Engineer: How does a nanobody grip a surface made mostly of loops, where charged side chains that favor water lie among nonpolar ones? The target is a cyclin-dependent kinases regulatory subunit from Eumetazoa.

Target sequence: MGERGIYYSDKYYDDVYEYRHVHLPKELVSRVPKHRLMTEREWRALGIQQSVGWVHYMIHEPEPHVILFRRPRTDVPPTENVHSEPKSQHA

Starting nanobody: EVQLVESGGGLVQPGRSLTLSCAASGSISSTDLLGWYRQAPGKQRELVAAISGSFTDYADSVKGRFTISRDNAKNSIYLQMNSLRPEDTALYYCARINLSGGVYFYWGQGTQVTVSS

The predicted pose of the binder on its target:
């Protein structure tokens, strides 16, 4: 039961991150920056309600109403100091 | 070269309070996710409280009883634990989670909290 018309996907996982995407209603999409990622303050101002640690990590340009979030896994956090390098970036 | 040192644990009676402290060596970015985790015997490590900028979050089991805070000048975070219960007994870890570019978890050695009558 999020804000009106905001849909929150179930979480999905890789070894390091958990992910969620959020679908915005059409009336909010124009407020989403087209060429940069939103800060926590910015996406909360759109009415997205979720716990701390979520990062808008990628722009999904084919579907601008879909906001892609990830954060470190909370279900099985590592028990030792861990560094996870992002995969190489390819153009 | 990031080290986290927890302190403030101990043995207390149910209903009492404790304050945990965590001092970090090196600079902590204002965008780092900082938090307290705990691990009771035979259980998985779980998030207790987290702070990112001005936003805080708590495990349901501690809401209203525990408060996380940070002091940027002292490079420290705190956990005020009120109305302690036996089920709060655990090894409490301070954690720093850097979210820039990749995910970096930095743990302290932990401080034991034991709540027993």

Analyst: Burying a polar group costs it its water, so shape and chemistry both have to match. All structures and binding effects here are predictions, and none is measured. Numbering is sequential along each chain and follows no antibody scheme.

Engineer: What does F105D do in the binder's CDR3?

Analyst: It is predicted to be deleterious. Neither the start nor this mutant has a reliably modelled pose, so contacts cannot explain why.

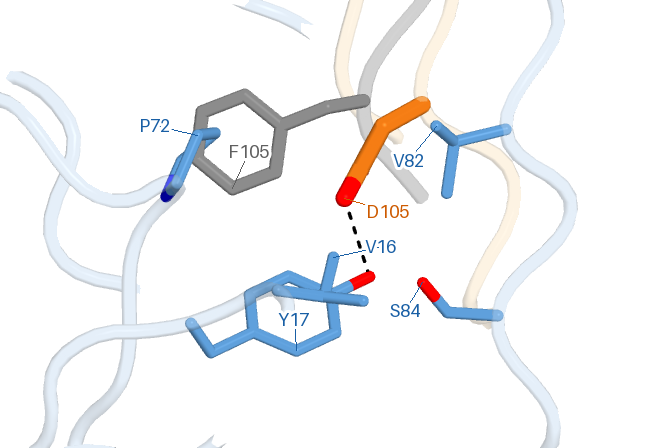
F105D near target Y17, P72 and V82, with the old side chain gray, the new one orange and target residues blue. Throughout, dashed lines are the polar contacts of just the one model drawn; the text follows the consensus of the predictions, so the two can differ.

Engineer: And F105W at the same position?

Analyst: Predicted affinity rises, and this becomes the baseline, the design that further mutations build on. A defined pose emerges, with W105 against target P77, P78 and V82 and a backbone hydrogen bond to V82. The larger ring probably covers this nonpolar patch better.

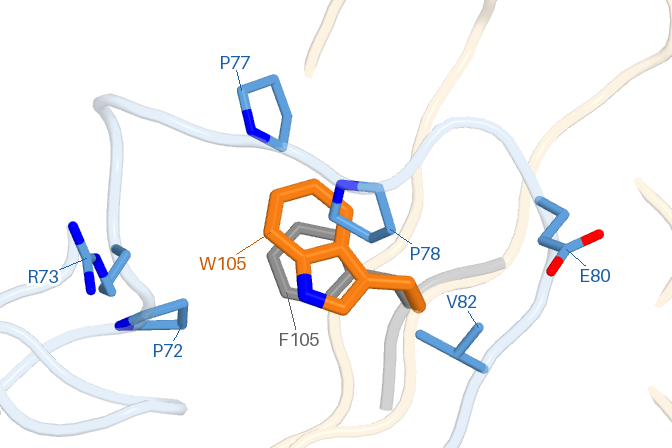
F105W among target P77, P78 and V82.

Engineer: What about S52T/F55Y/Y104E, across CDR2 and CDR3?

Analyst: It is predicted to be neutral and is not kept. Binder position 52 trades a hydrogen bond to target E40 for packing on V52. Y55 adds target R41 to the ring's contacts, while E104 only grazes target H83, where tyrosine packs. Gains and losses may cancel.

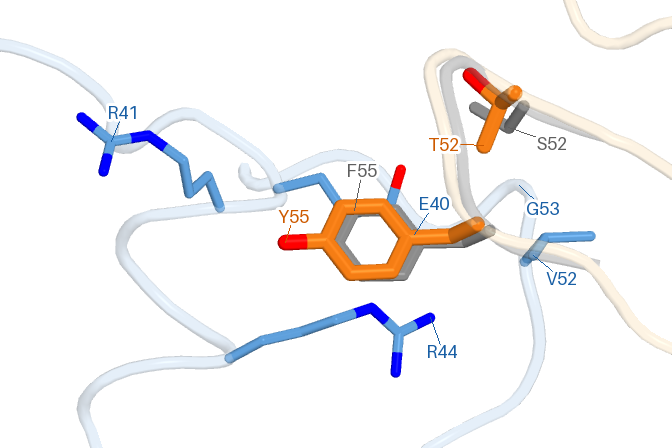
F55Y and S52T beside target E40, R41, R44 and V52.

Engineer: How does L33N/S52T/Y104I fare, touching all three CDRs?

Analyst: It comes out far behind in the prediction, with no dependable pose. The baseline's L33 rests on target V52 and G53, which a polar asparagine may suit poorly, but that mutation is not isolated.

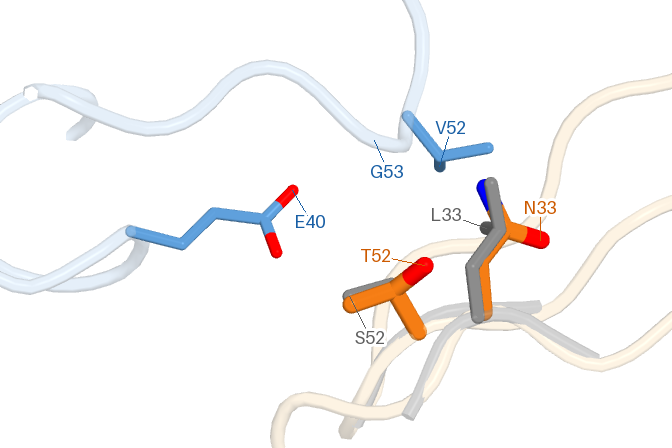
L33N and S52T with target E40, V52 and G53.

Engineer: What happens with W105E?

Analyst: Predicted affinity falls sharply, and the pose becomes uncertain. Glutamate presumably cannot replace a broad ring against the target's prolines and V82, which fits the aspartate result too. W105 stays.

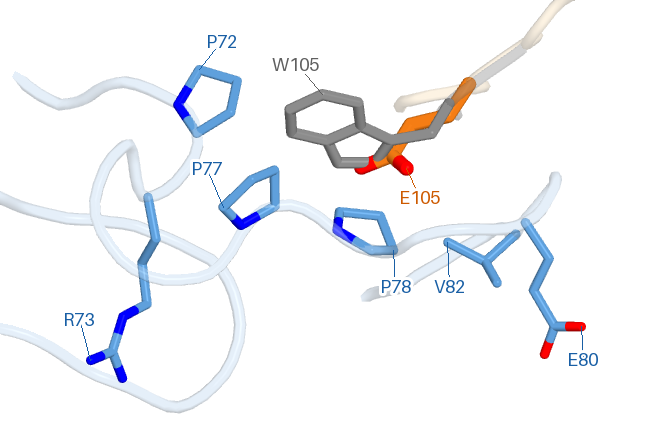
W105E beside target P77, P78 and V82.

Engineer: And F55H/V103E/Y104T, in CDR2 and CDR3?

Analyst: This is predicted to be severely damaging, leaving no clear binding mode. In the baseline, F55 lies on target E40 and R44, V103 on target V16, Y17 and P72, and Y104 on target H83. All three become more polar or smaller, so the blame cannot be divided.

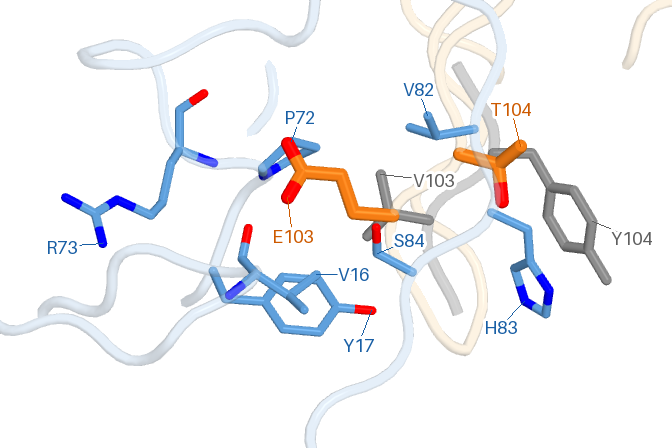
V103E and Y104T near target V16, Y17, P72 and H83.

Engineer: What of L33N/D57Y/L99M, one in each CDR?

Analyst: Predicted affinity falls steeply, and the binder cannot be placed reliably. The original residues meet target V52 and G53, S51 and V52, and P72, respectively. Both mutants containing L33N lose the pose, which casts suspicion on it without proof.

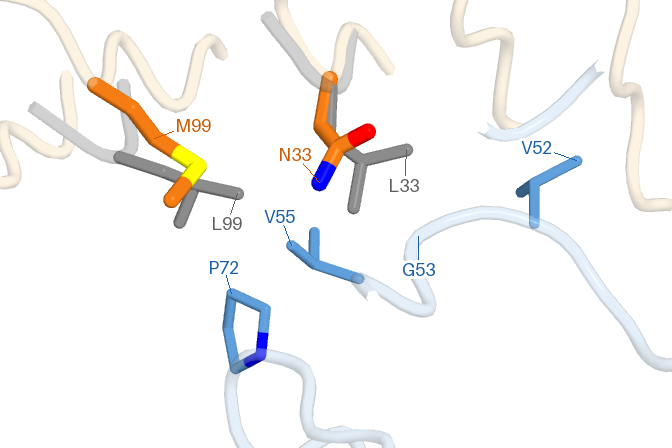
L99M and L33N with target V52, G53, V55 and P72.

Engineer: What does S54E do in CDR2?

Analyst: It is predicted to be beneficial and joins the baseline. Serine has no lasting target contact, whereas the longer, negatively charged glutamate forms a salt bridge with target R41, in a helix. That pairing likely explains the gain.

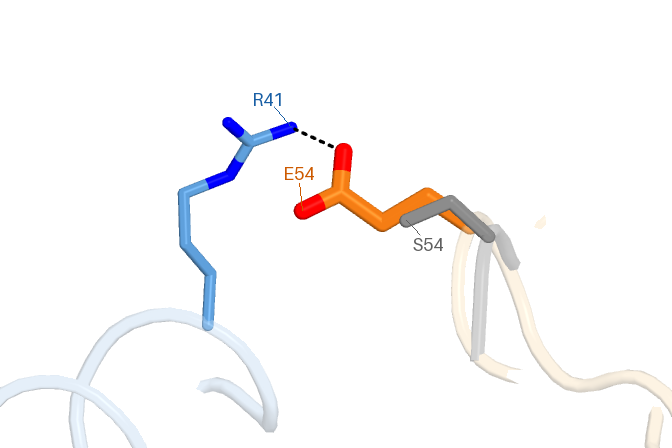
S54E beside target R41.

Engineer: And Y104E by itself, in CDR3?

Analyst: It comes out behind in the prediction. Tyrosine's packing on target H83 disappears, and glutamate finds no steady partner. Binder G101 also loses its backbone hydrogen bond to H83, and binder I97 leaves target P72, suggesting that the loop loosens.

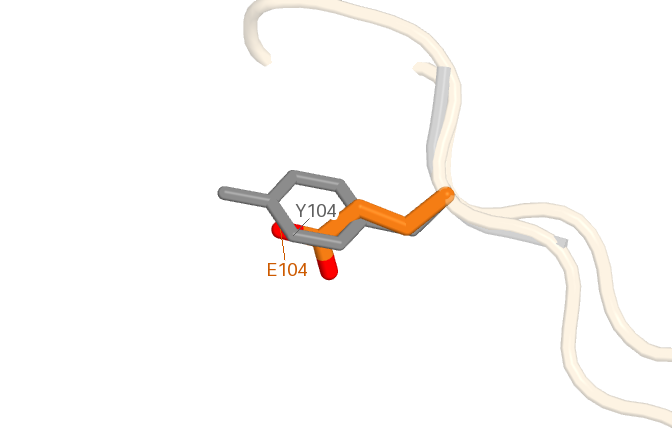
Y104E, with no target residue close enough to be drawn.

Engineer: How about F55Y alone, in CDR2?

Analyst: It is predicted to be tolerated, with no clear gain, so F55 stays. Either ring lies against target E40, R41 and R44, and the hydroxyl appears to add little.

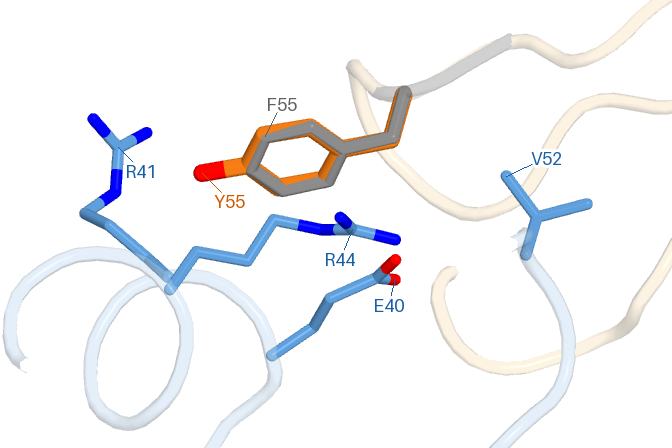
F55Y with target E40, R41 and R44.

Engineer: What follows from T56W/G101K/V103Q, in CDR2 and CDR3?

Analyst: The mutant is predicted to be strongly deleterious. W56, like threonine, only brushes target V52. K101 loses glycine's backbone hydrogen bond to target H83, and Q103 gives up valine's close packing and its backbone bond to target S84. The CDR3 losses seem the likelier cause.

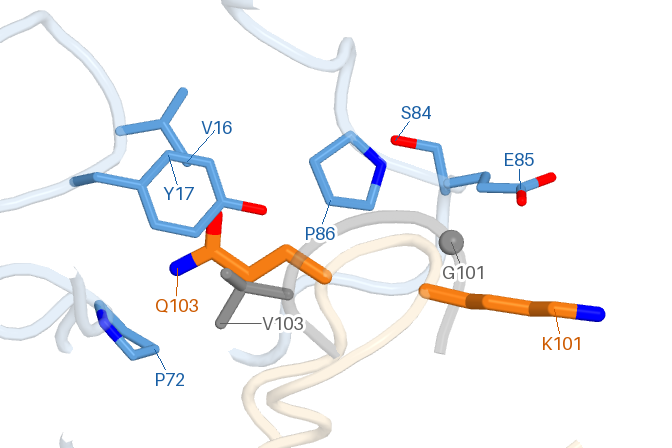
V103Q and G101K near target V16, Y17, P72 and S84.

Engineer: And G102P/V103L/Y104E, three neighbors in CDR3?

Analyst: Together they come out ahead in the prediction, and all are carried forward. P102 skims target Y17, L103 keeps only target P72 of valine's partners, and position 104 shifts from target H83 to S84. Binder L99 gains target G53 and V55, and W105 gains target P72. The loop seems to resettle, perhaps accommodating a glutamate that is unfavorable alone.

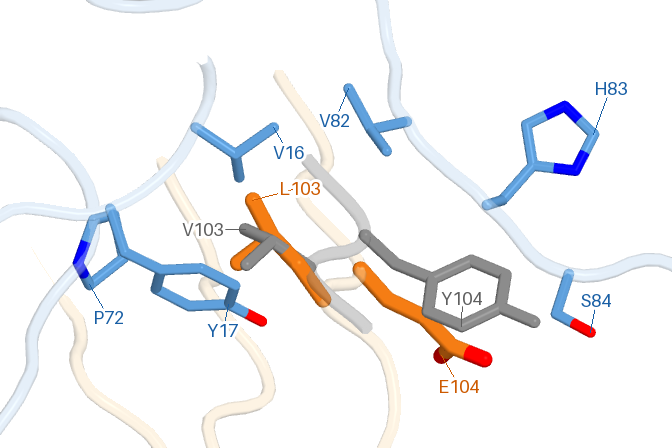
V103L and Y104E among target Y17, P72, H83 and S84.

Engineer: What does the reversal L103V do?

Analyst: Predicted affinity falls, so leucine is preferred in this loop. Valine regains target V16 and Y17 and the backbone bond to S84, so the contacts do not explain the result.

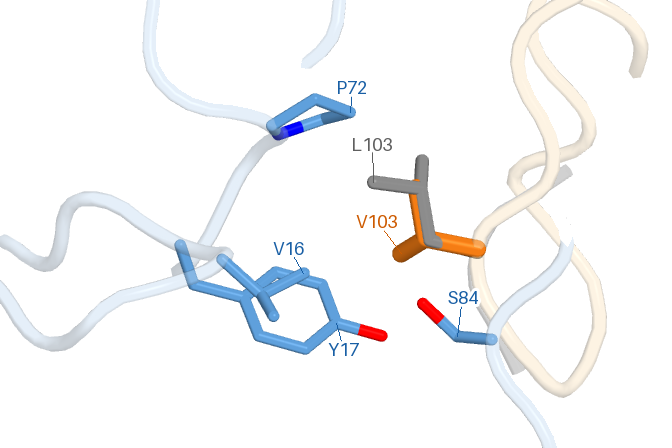
L103V with target V16, Y17, P72 and S84.

Engineer: And L103K?

Analyst: It is predicted to be highly damaging, with no trustworthy pose. Leucine sits on target P72, and a charge probably suits that nonpolar ring poorly. The mutants carrying E103 or Q103 agree, though both have other mutations.

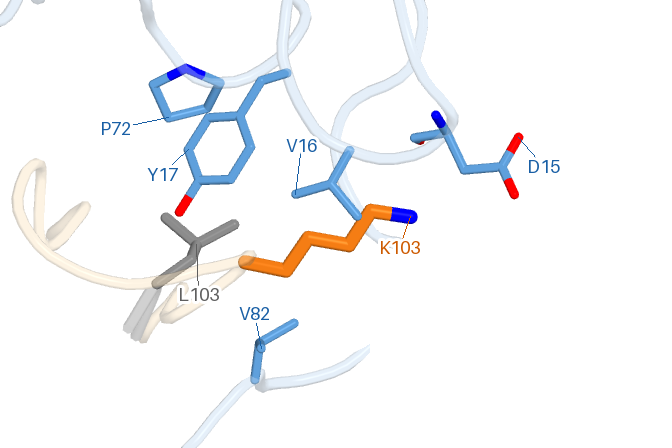
L103K near target V16, Y17, P72 and V82.

Engineer: How does A50L fare in CDR2?

Analyst: It is predicted to be neutral, and alanine stays. Leucine reaches target V52 and T74, but binder L33 loses target V52 and binder F55 loses target R41. The added bulk seems merely to redistribute the packing.

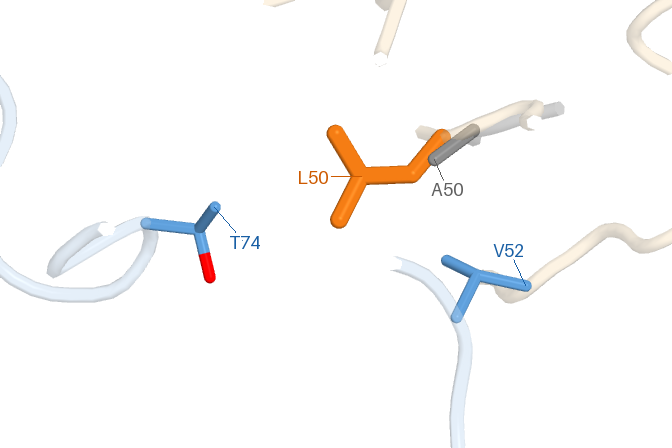
A50L beside target V52 and T74.

Engineer: What about I28L/F55Y/L103V, spanning the three CDRs?

Analyst: It comes out far behind in the prediction. Position 28 has no steady target contact either way, Y55 loses target R41, and V103 meets target V16, Y17 and P72 without the S84 bond. L103V probably contributes, given its effect alone, but the contacts leave the size of the drop unclear.

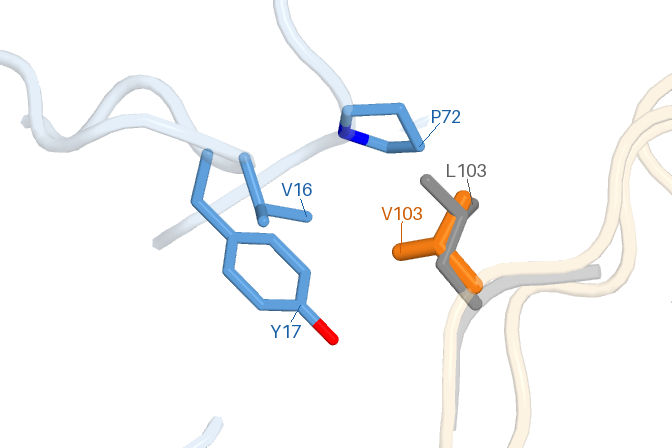
L103V with target V16, Y17 and P72.

Engineer: What does Y106R do in CDR3?

Analyst: It is predicted to be deleterious. Tyrosine rests on target H83, whereas arginine lies against target N81. Losing the contact between rings may outweigh the packing gained elsewhere.

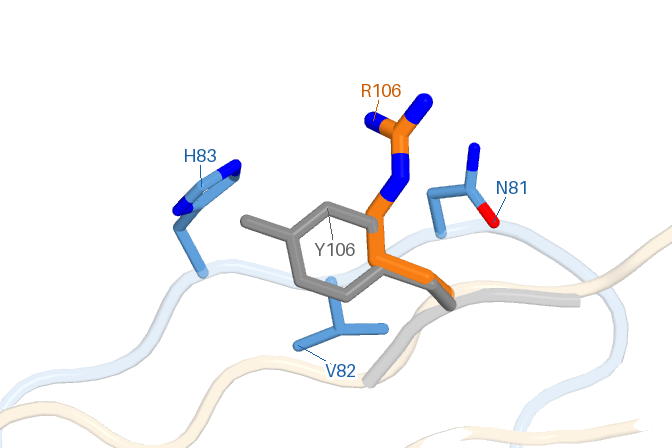
Y106R near target N81, V82 and H83.

Engineer: And S52T/N98Q/S100I, in CDR2 and CDR3?

Analyst: This is predicted to be advantageous and becomes the baseline. T52 preserves serine's hydrogen bond to target E40 and packing on V52, while position 98 still lacks a steady partner. I100 newly reaches target V55, and binder Y106 gains a hydrogen bond to target H83. Isoleucine's nonpolar contact is a plausible cause, though no mutant isolates it.

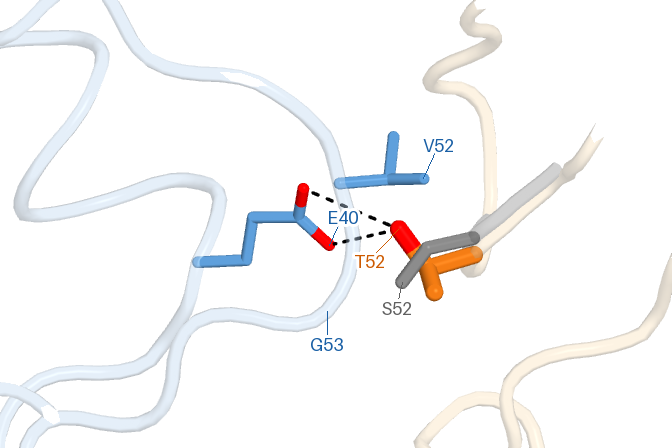
S52T beside target E40, V52 and G53.

Engineer: Which design is best overall?

Analyst: The one carrying S52T/S54E/N98Q/S100I/G102P/V103L/Y104E/F105W. It comes out far ahead of the start in the prediction, with a confidently modelled interface.

Its sequence: EVQLVESGGGLVQPGRSLTLSCAASGSISSTDLLGWYRQAPGKQRELVAAITGEFTDYADSVKGRFTISRDNAKNSIYLQMNSLRPEDTALYYCARIQLIGPLEWYWGQGTQVTVSS

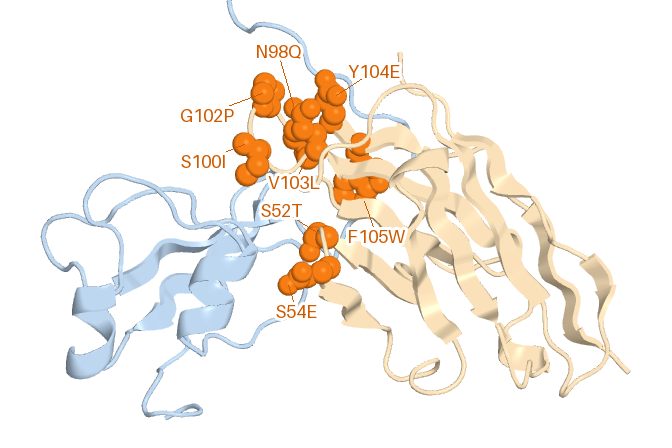
The whole final complex, with the target pale blue, the binder pale orange and side chains that differ from the start as orange spheres.

Engineer: What does this target want from a binder?

Analyst: The predictions favor a largely nonpolar CDR3 spread over the target's loops. The clearest preferences are tryptophan at 105, against target P72, P77, P78 and V82, and leucine at 103 when flanked by P102 and E104. Tyrosine at 106 suits target H83. Binder L99 and I100 cover target V55, and binder L33 meets target V52, though support for these three comes only from combined mutations.

In CDR2, the predictions favor glutamate at 54 for target R41, phenylalanine or tyrosine at 55 along the target's helix, and a small hydroxyl side chain at 52 for target E40. They disfavor charge at binder positions 103 and 105, arginine at 106, and possibly asparagine at 33. Extra contacts alone do not ensure higher predicted affinity, and a residue such as the binder's E104 has to be judged together with its neighbors.